User: The target is PTS system transporter subunit IIB: MNKKIVAVCESERSLNSLKMAANDLGFDLVYEIQENDNIKNELSIYDIEDASIVLFVTSDSIESIEKIDRFIDREFYEVDPKYIIEDAKSIVSEILIDLN

The starting nanobody is: QVQLQESGGGLVQPGGSLRLSCAASGFTFSDYSMSWVRQAPGEGREWVSSILSTRSKTYYADSVKGRFTIARDNVKNTLYLLMDSLKSDDTAVYYCARGVFFRRSTNSPYWGQGTQVTVSS

Co-folded model of the target and the binder:
């Protein structure tokens, strides 16, 4: 299955959990990290438009995300990082089922 | 066609208990994760709890953890929410939904009509 997930993470810790899940489940992952109002590895509009789903892995609501208007009209999940850090594979697996 | 029907809501005093049920039809219930979501007056929808399709792993919002229990019966195609130690802040319409939420999601088109829970002294 060749699904692409675009992720906005608030930390390397949650991102690393997603990378492991991507390897285990075989989905494509493109990502950025937002820390202290800074964006690292900023997603392009093409990455966002090509995504099957957008995943916000943030402690705060998406209303506080830098440049949130890039994601207007995109389907998304908003998940607290602690659940991703604990078991990204289980959560993303269920999200992928929901997309079918 | 997917149908979800919630029941069991009502008026209860603080500290009381309620058991909500959600009857599911129109899909293979055991193949899907299920969630409870609530909406208080004038508020957005708030995720409450999810139970995964595999191994029945459960997740709870911090606001309800330790007080609420999600459960499912795959033989009866029914989802449950056991609510204990109810507080006024738990007053809301409770919706049963197919799929996972973990704070908010736009990608879950199937939920029921809701059942009202009112916690009032």
């Amino acid at each position: 299955m060749n699904k692409k997930i675009v992720a906005v993470c608030e930390s390397e810790r949650s991102l690393n959990s997603l990378k492991m899940a991507a390897n285990d489940l075989g989905f494509d992952l493109v990502y950025e990290i937002q820390e202290n109002d800074n964006i690292k590895n900023e997603l392009s509009i093409y990455d966002i438009e090509d995504a099957s789903i957008v995943l916000f892995v943030t402690s705060d609501s998406i209303e506080s995300i830098e440049k949130i208007d890039r994601f207007i009209d995109r389907e998304f999940y908003e998940v607290d990082p602690k659940y991703i850090i604990e078991d990204a594979k289980s959560i993303v697996s269920e999200i992928l089922i929901d997309l079918n | 066609q997917v149908q979800l029907q919630e029941s069991g809501g009502g008026l209860v005093q603080p500290g009381g208990s309620l058991r909500l049920s959600c009857a599911a039809s129109g899909f293979t219930f055991s193949d899907y994760s299920m969630s409870w979501v609530r909406q208080a007056p004038g508020e957005g929808r708030e995720w409450v709890s999810s139970i995964l399709s595999t191994r029945s792993k459960t997740y709870y919002a911090d606001s309800v953890k330790g007080r609420f229990t999600i459960a499912r019966d795959n033989v009866k195609n029914t989802l449950y929410l056991l609510m204990d130690s109810l507080k006024s802040d738990d007053t809301a319409v409770y919706y049963c939904a197919r799929g996972v939420f973990f704070r908010r999601s736009t990608n879950s088109p199937y939920w029921g009509q809701g059942t009202q829970v009112t916690v009032s002294s």

Advisor: All structures and binding outcomes here are predictions, with no measurements behind them.

User: Numbering each chain sequentially, nanobody Val100 in CDR3 rests against target Glu94 and Ile95, and its backbone hydrogen-bonds to Asp98. Is Val100→Lys an improvement for binding?

Advisor: No, it's a large predicted step backward. No reliable binding mode emerges. Despite the nearby acids, this spot probably suits a compact, nonpolar side chain.

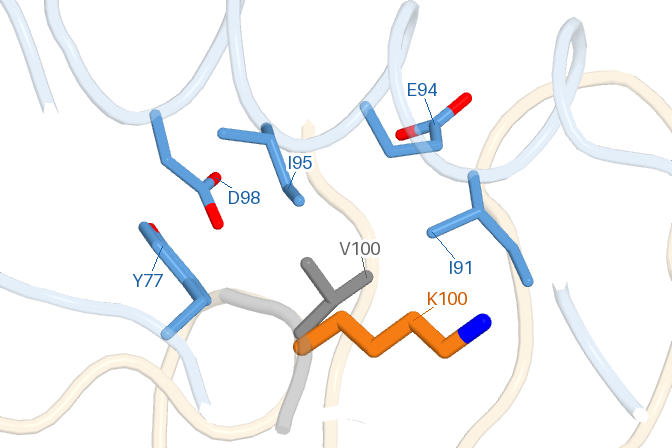
Val100→Lys overlaid on the earlier pose near target Glu94 and Ile95, with the old side chain gray, the new orange and target residues blue. Only one of the repeated predictions is pictured each time, with dashes for its possible hydrogen bonds; the description keeps to bonds found in a majority of the models.

User: Does binding get worse or better with Val100→Tyr, replacing that same valine?

Advisor: Much worse, the prediction says. The complex is again uncertain, suggesting that bulk is a problem even without charge.

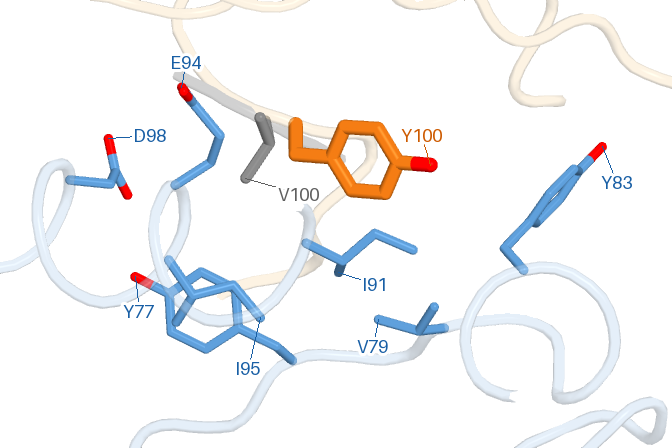
Val100→Tyr among target Tyr77, Ile91, Glu94 and Ile95.

User: Nanobody Leu52 touches target Ser90 and Glu94, Lys57 pairs with Glu86 and Asp87, and Arg104 with Glu63 and Glu78. Is Leu52→Gln, Lys57→Asn plus Arg104→Met a gain or a loss?

Advisor: A large predicted loss, with no dependable placement. Removing salt bridges from both loops may contribute, but the substitutions can't be separated.

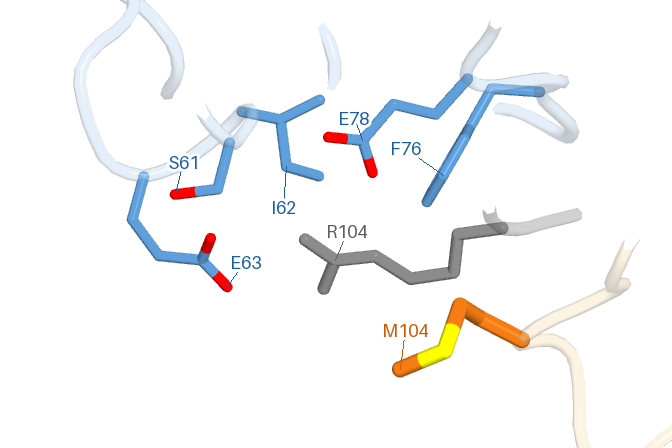
Arg104→Met overlaid on the earlier pose near target Glu63 and Glu78.

User: Arg104 also lies against target Ile62 and Phe76. Would Arg104→Gly alone bind weaker or stronger?

Advisor: Weaker, as modelled, and its contacts are unresolved. Glycine gives up all side-chain contact and may loosen CDR3.

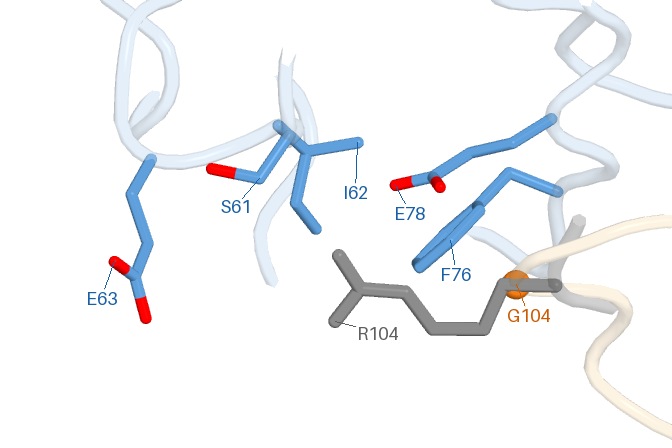
Arg104→Gly beside target Ile62, Glu63, Phe76 and Glu78.

User: Ser33 in CDR1 hydrogen-bonds to target Glu94. What's the verdict on Ser33→Ala?

Advisor: Favorable: much stronger predicted binding, so this mutant becomes the working design. Alanine nestles against Glu94 and bonds to it through the backbone, as nanobody Ser53 now does too. A methyl may seat that glutamate better than a hydroxyl does.

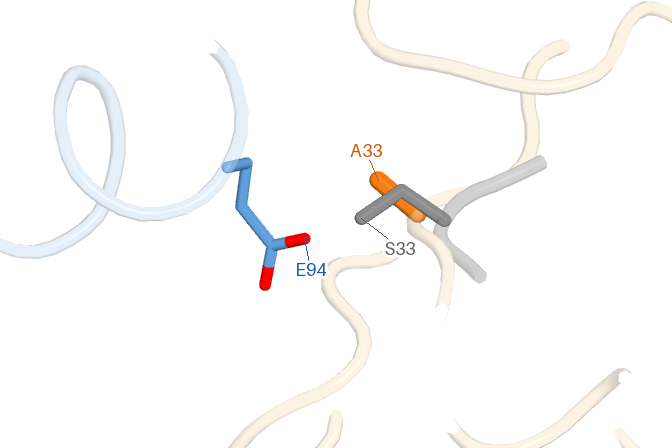
Ser33→Ala beside target Glu94.

User: Arg103 in CDR3 pairs with target Glu78 and hydrogen-bonds to the backbone of Thr58, Ser59 and Asp60. Is Arg103→Thr an improvement over the working design?

Advisor: No, it's a big computed step backward. Threonine keeps only packing against Glu78, presumably lacking the charge for the salt bridge and the reach for that target loop.

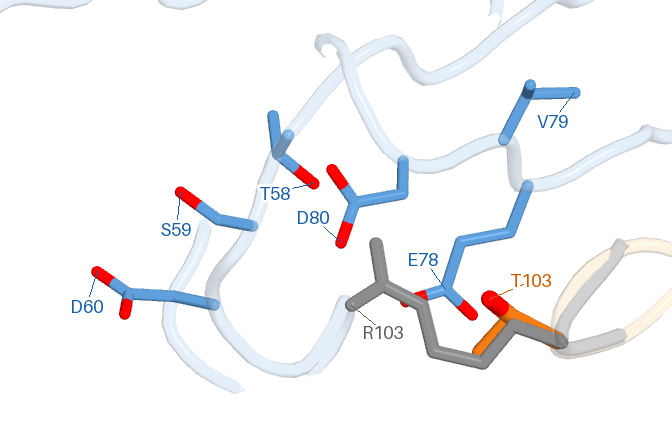
Arg103→Thr near target Thr58, Asp60 and Glu78.

User: Nanobody Ala33 sits against target Glu94. Does binding get worse or better with Ala33→Arg?

Advisor: Far worse, by prediction, with no convincing complex. Arginine could complement the glutamate's charge, but there is probably no room for it.

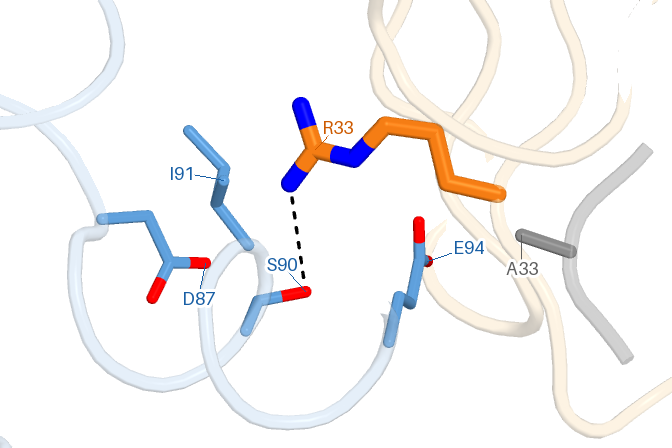
Ala33→Arg near target Ser90, Ile91 and Glu94.

User: Nanobody Leu52 contacts target Ser90 and Glu94, Arg103 and Arg104 hold Glu78, and Asn107 bonds to Tyr77. Is Leu52→Gly, Arg103→Gly, Arg104→Asn plus Asn107→Ser a gain or a loss?

Advisor: A heavy modelled loss. The nanobody finds no settled position, plausibly because CDR2 and CDR3 shed side-chain contacts together.

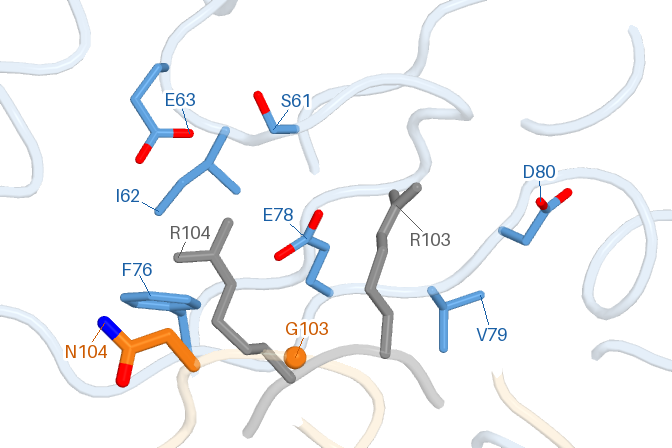
Arg104→Asn and Arg103→Gly near target Glu63, Glu78 and Asp80.

User: Nanobody Asp31 grazes target Ile97, Val100 meets Tyr77 and Glu94, and Arg104 pairs with Glu63 and Glu78. Would Asp31→Gly, Val100→Ile plus Arg104→Glu bind weaker or stronger?

Advisor: Weaker is the prediction. Gly31 still grazes Ile97 and Ile100 adds target Ile91, but Glu104 loses the salt bridges while keeping its backbone bond. An acid facing acids may be the cost.

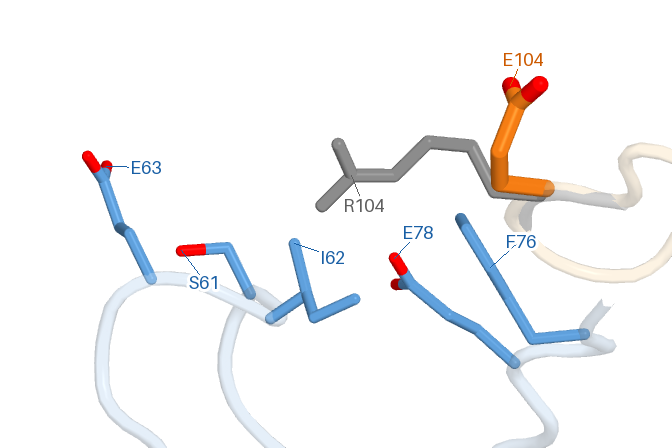
Arg104→Glu beside target Glu63, Phe76 and Glu78.

User: Nanobody Tyr32 leans on target Ile97, Thr54's backbone bonds to Glu94, and Ser105 touches Tyr77. What's the verdict on Tyr32→Arg, Thr54→Ile plus Ser105→Thr?

Advisor: Favorable: stronger computed binding, making this the working design. Those contacts persist, Thr105 adds a hydrogen bond to target Phe76's backbone, and nanobody Arg103 pairs backbones with Glu78. Better alignment along that target strand may explain it, though no substitution earns individual credit.

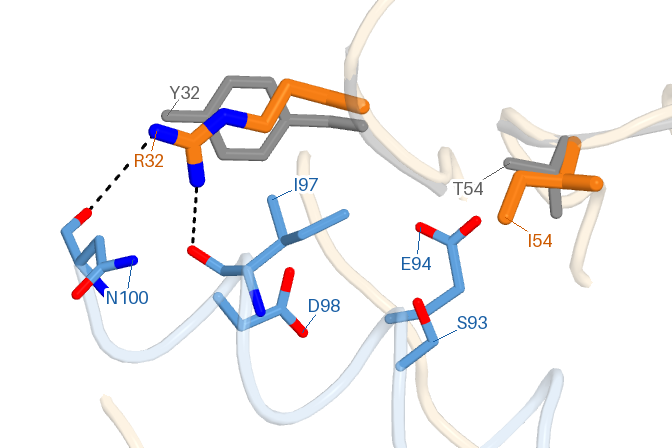
Tyr32→Arg and Thr54→Ile near target Glu94, Ile97 and Asp98.

User: Leu52 in CDR2 covers Ser90 and Glu94 on the target helix. Is Leu52→Phe an improvement?

Advisor: No, it's a predicted step backward. The ring adds target Ile91, while nanobody Arg103 loses a salt bridge to target Asp80. The local contacts don't explain the decline.

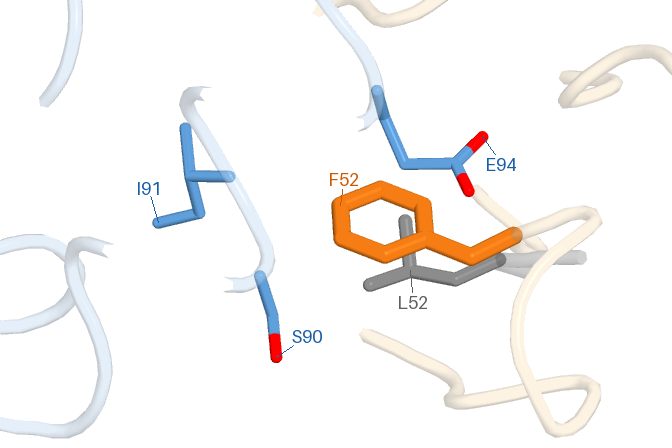
Leu52→Phe beside target Ser90, Ile91 and Glu94.

User: Nanobody Arg32 touches target Ile97, Arg104 bonds to Ser61, Glu63 and Glu78, and Thr105 to Phe76. Does binding get worse or better with Arg32→Tyr, Arg104→Asp plus Thr105→Ser?

Advisor: Much worse, as computed. Tyr32 retains Ile97, Ser105 drops the Phe76 bond, and Asp104 loses even its backbone bond to Glu78. The acidic patch probably repels this short carboxylate.

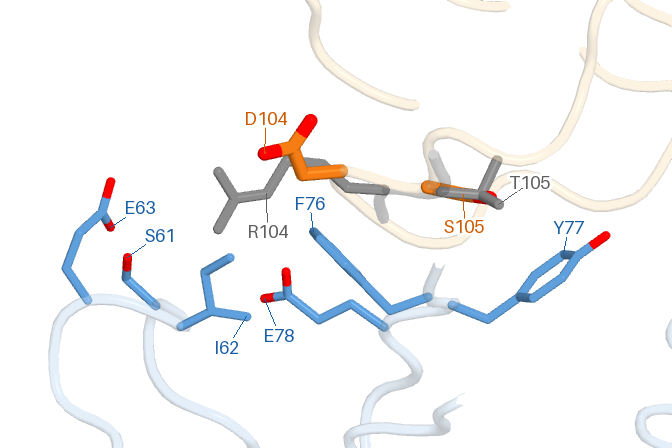
Arg104→Asp and Thr105→Ser near target Glu63, Phe76 and Glu78.

User: In CDR3, Gly99 skims target Asp98, Phe102 fits against Val79, Tyr83 and Ile91, and Arg103 and Arg104 grip Glu78. Is Gly99→Lys, Phe102→Trp, Arg103→Val plus Arg104→Tyr a gain or a loss?

Advisor: A large expected loss. The nanobody shifts: Lys99 pairs with target Glu75, Val103 moves to Glu75 and Tyr77, and Tyr104 lies against Ile62 and Phe76. Trp102 leaves the hydrophobic patch and the Glu78 salt bridges vanish, which likely outweighs the additions.

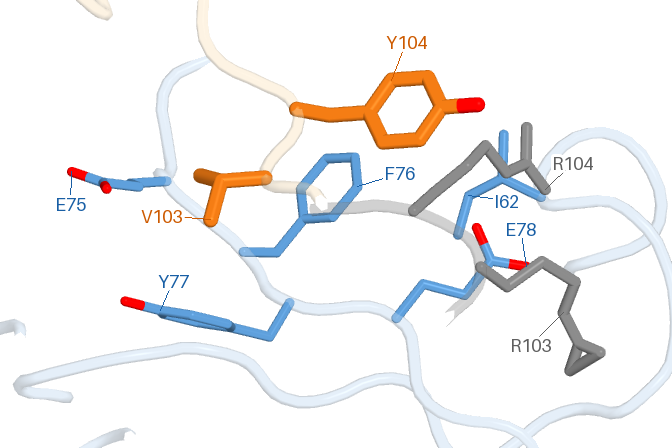
Arg104→Tyr and Arg103→Val near target Phe76, Tyr77 and Glu78, with the old binder overlaid on the new pose.

User: Nanobody Asp31 brushes target Ile97, Ser53 bonds to Glu94, and Tyr59 covers Tyr83 and Ile91. Would Asp31→Ser, Ser53→Lys plus Tyr59→Asn bind weaker or stronger?

Advisor: Far weaker, by prediction, with no trustworthy arrangement. Lysine may crowd Glu94 while asparagine gives up aromatic packing.

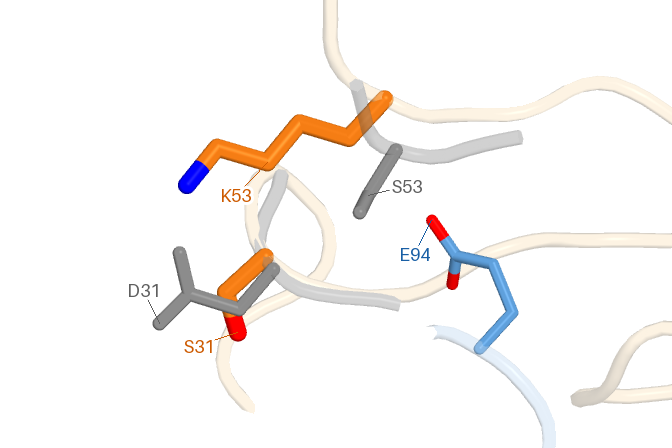
Ser53→Lys and Asp31→Ser overlaid on the earlier pose, with target Glu94.

User: What's the verdict on Asp31→Leu alone, at that same glancing contact with target Ile97?

Advisor: Unfavorable: much weaker predicted binding. Leucine hardly reaches Ile97 either, and nanobody Arg104 loses its bond to target Ser61. These contacts don't account for so large a drop.

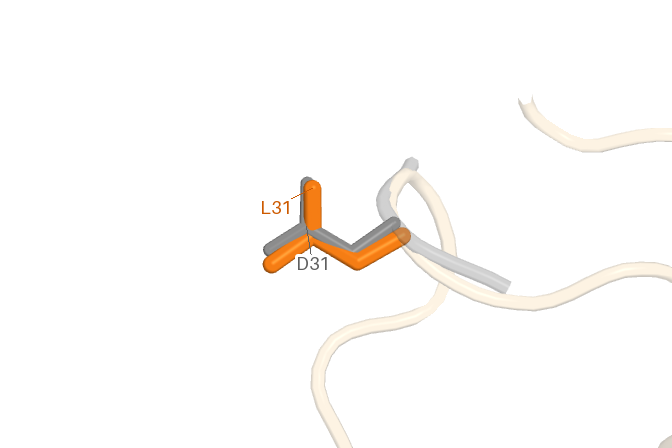
Asp31→Leu, with no target residue near enough to draw.

User: Arg32 in CDR1 rests on target Ile97. Is Arg32→Lys an improvement?

Advisor: No, it's a modelled step backward. Lysine only skims Ile97, suggesting that positive charge can't replace a broader side chain's contact.

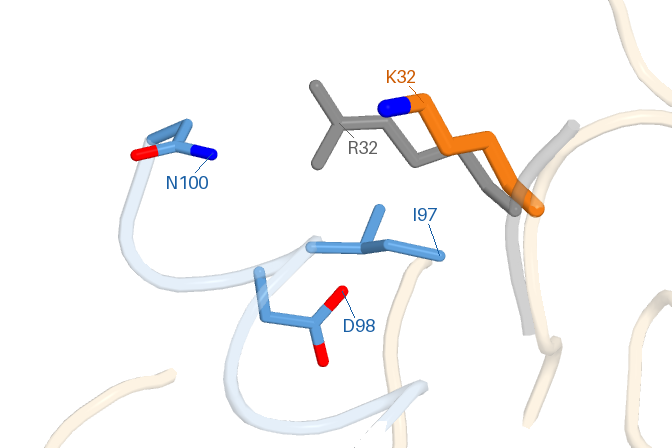
Arg32→Lys near target Ile97, Asp98 and Asn100.

User: Nanobody Phe102 contacts target Val79, Tyr83 and Ile91, while Thr105 and Thr106 bond to Phe76's backbone. Does binding get worse or better with Phe102→Val, Thr105→Met plus Thr106→Phe?

Advisor: Worse, the prediction says. In a shifted pose, Val102 pairs backbones with target Glu78, Met105 meets Asp73 and Glu75, and Phe106 reaches a nonpolar cluster including Ile62, Phe71 and Phe76. That apparently doesn't repay losing Phe102's packing and the original strand pairing.

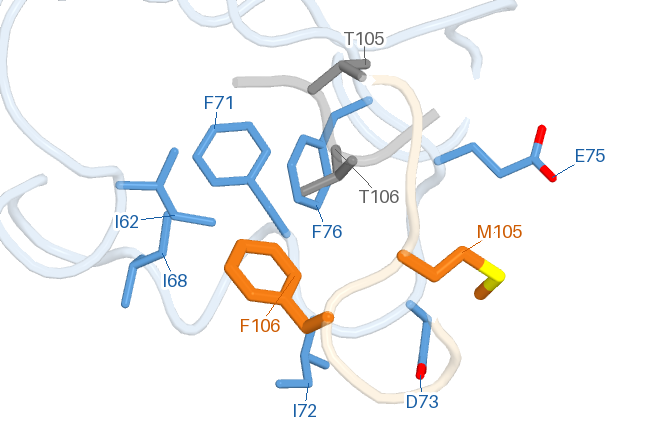
Thr106→Phe and Thr105→Met near target Phe71, Glu75 and Phe76, with the old binder overlaid on the new pose.

User: Nanobody Arg104 pairs with target Glu63 and Glu78, Thr105 bonds to Phe76, and Asn107 to Tyr77. Is Arg104→Asn, Thr105→Gly plus Asn107→Ser a gain or a loss?

Advisor: A large computed loss. Asn104 hydrogen-bonds to Glu78 without salt bridges, Gly105 makes little contact, and Ser107 touches Tyr77 without bonding. Loosening neighboring positions together may unfasten CDR3 from the strand.

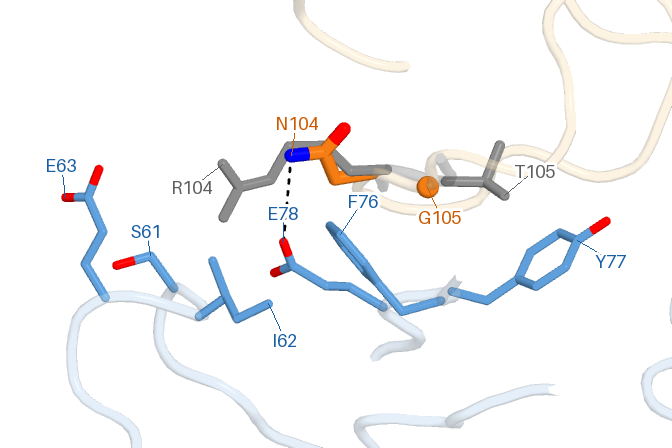
Arg104→Asn and Thr105→Gly near target Phe76, Tyr77 and Glu78.

User: Nanobody Leu52 touches target Ser90 and Glu94, Phe101 has no consistent partner, Arg104 pairs with Glu63 and Glu78, and Thr105 bonds to Phe76. Would Leu52→Phe, Phe101→Ile, Arg104→Asn plus Thr105→Ser bind weaker or stronger?

Advisor: Stronger, as predicted, and this mutant becomes the working design. Phe52 adds target Ile91, Ile101 grazes Glu78, Asn104 hydrogen-bonds to Glu78, and Ser105 rests on Tyr77. Nanobody Ile54 gains packing against target Ser93 and Ile97, while Arg32 trades its Ile97 packing for a bond to Asp98's backbone. Since Leu52→Phe alone fares worse, the gain seems to depend on the accompanying substitutions, perhaps through a better fit against the helix.

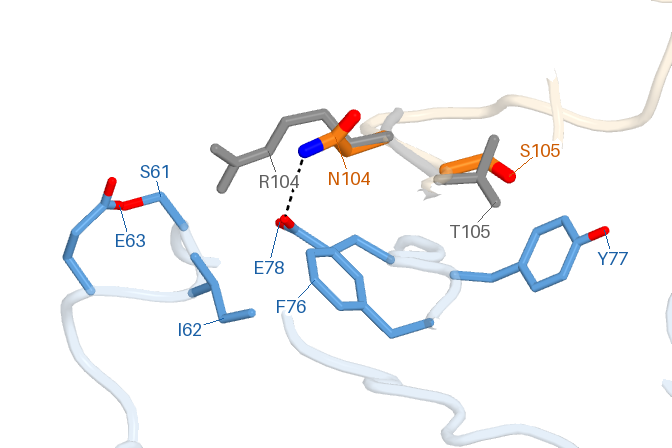
Arg104→Asn and Thr105→Ser near target Glu63, Tyr77 and Glu78.

User: Which design is best overall?

Advisor: That working design, predicted to bind far better than the start: QVQLQESGGGLVQPGGSLRLSCAASGFTFSDRAMSWVRQAPGEGREWVSSIFSIRSKTYYADSVKGRFTIARDNVKNTLYLLMDSLKSDDTAVYYCARGVIFRNSTNSPYWGQGTQVTVSS

It carries Tyr32→Arg, Ser33→Ala, Leu52→Phe, Thr54→Ile, Phe101→Ile and Arg104→Asn, and its interface is modelled with confidence.

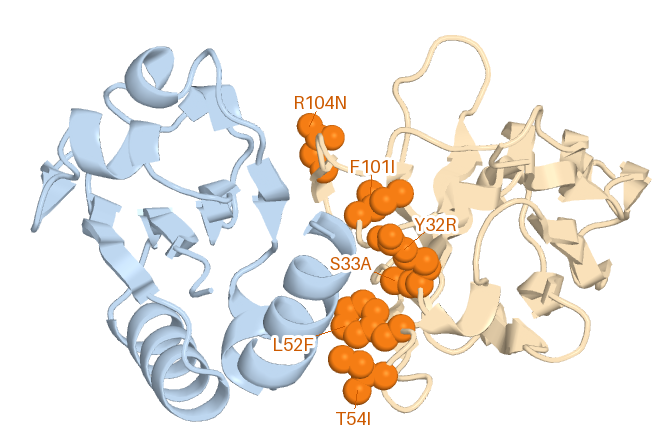
The whole final complex, target pale blue and binder pale orange, with side chains that differ from the start as orange spheres.

User: What does this target want from a binder?

Advisor: Along the target helix, the predictions favor a close fit around Glu94: alanine at nanobody position 33, the clearest single gain, with hydrogen bonds from Ser53 and nonpolar packing from positions 52 and 54. Compact Val100 suits the same helix, and arginine beats lysine at 32 near its end. Nanobody aromatics Trp47, Tyr59 and Phe102 cover the target's Val79, Tyr83 and Ile91 patch.

Along the target strand, they favor CDR3 backbone pairing with Phe76 and Glu78, with long, positive Arg103 reaching Glu78 and the target's Thr58 loop. Position 104 appears to want a hydrogen-bond donor for Glu78, either arginine or, in some combinations, asparagine.

They disfavor large side chains at 33 and 100, shortening Arg103, glycine at 104 and, for unclear reasons, leucine at 31. Acids at 104 and replacing Phe102 also look unfavorable, although that evidence comes only from combined substitutions.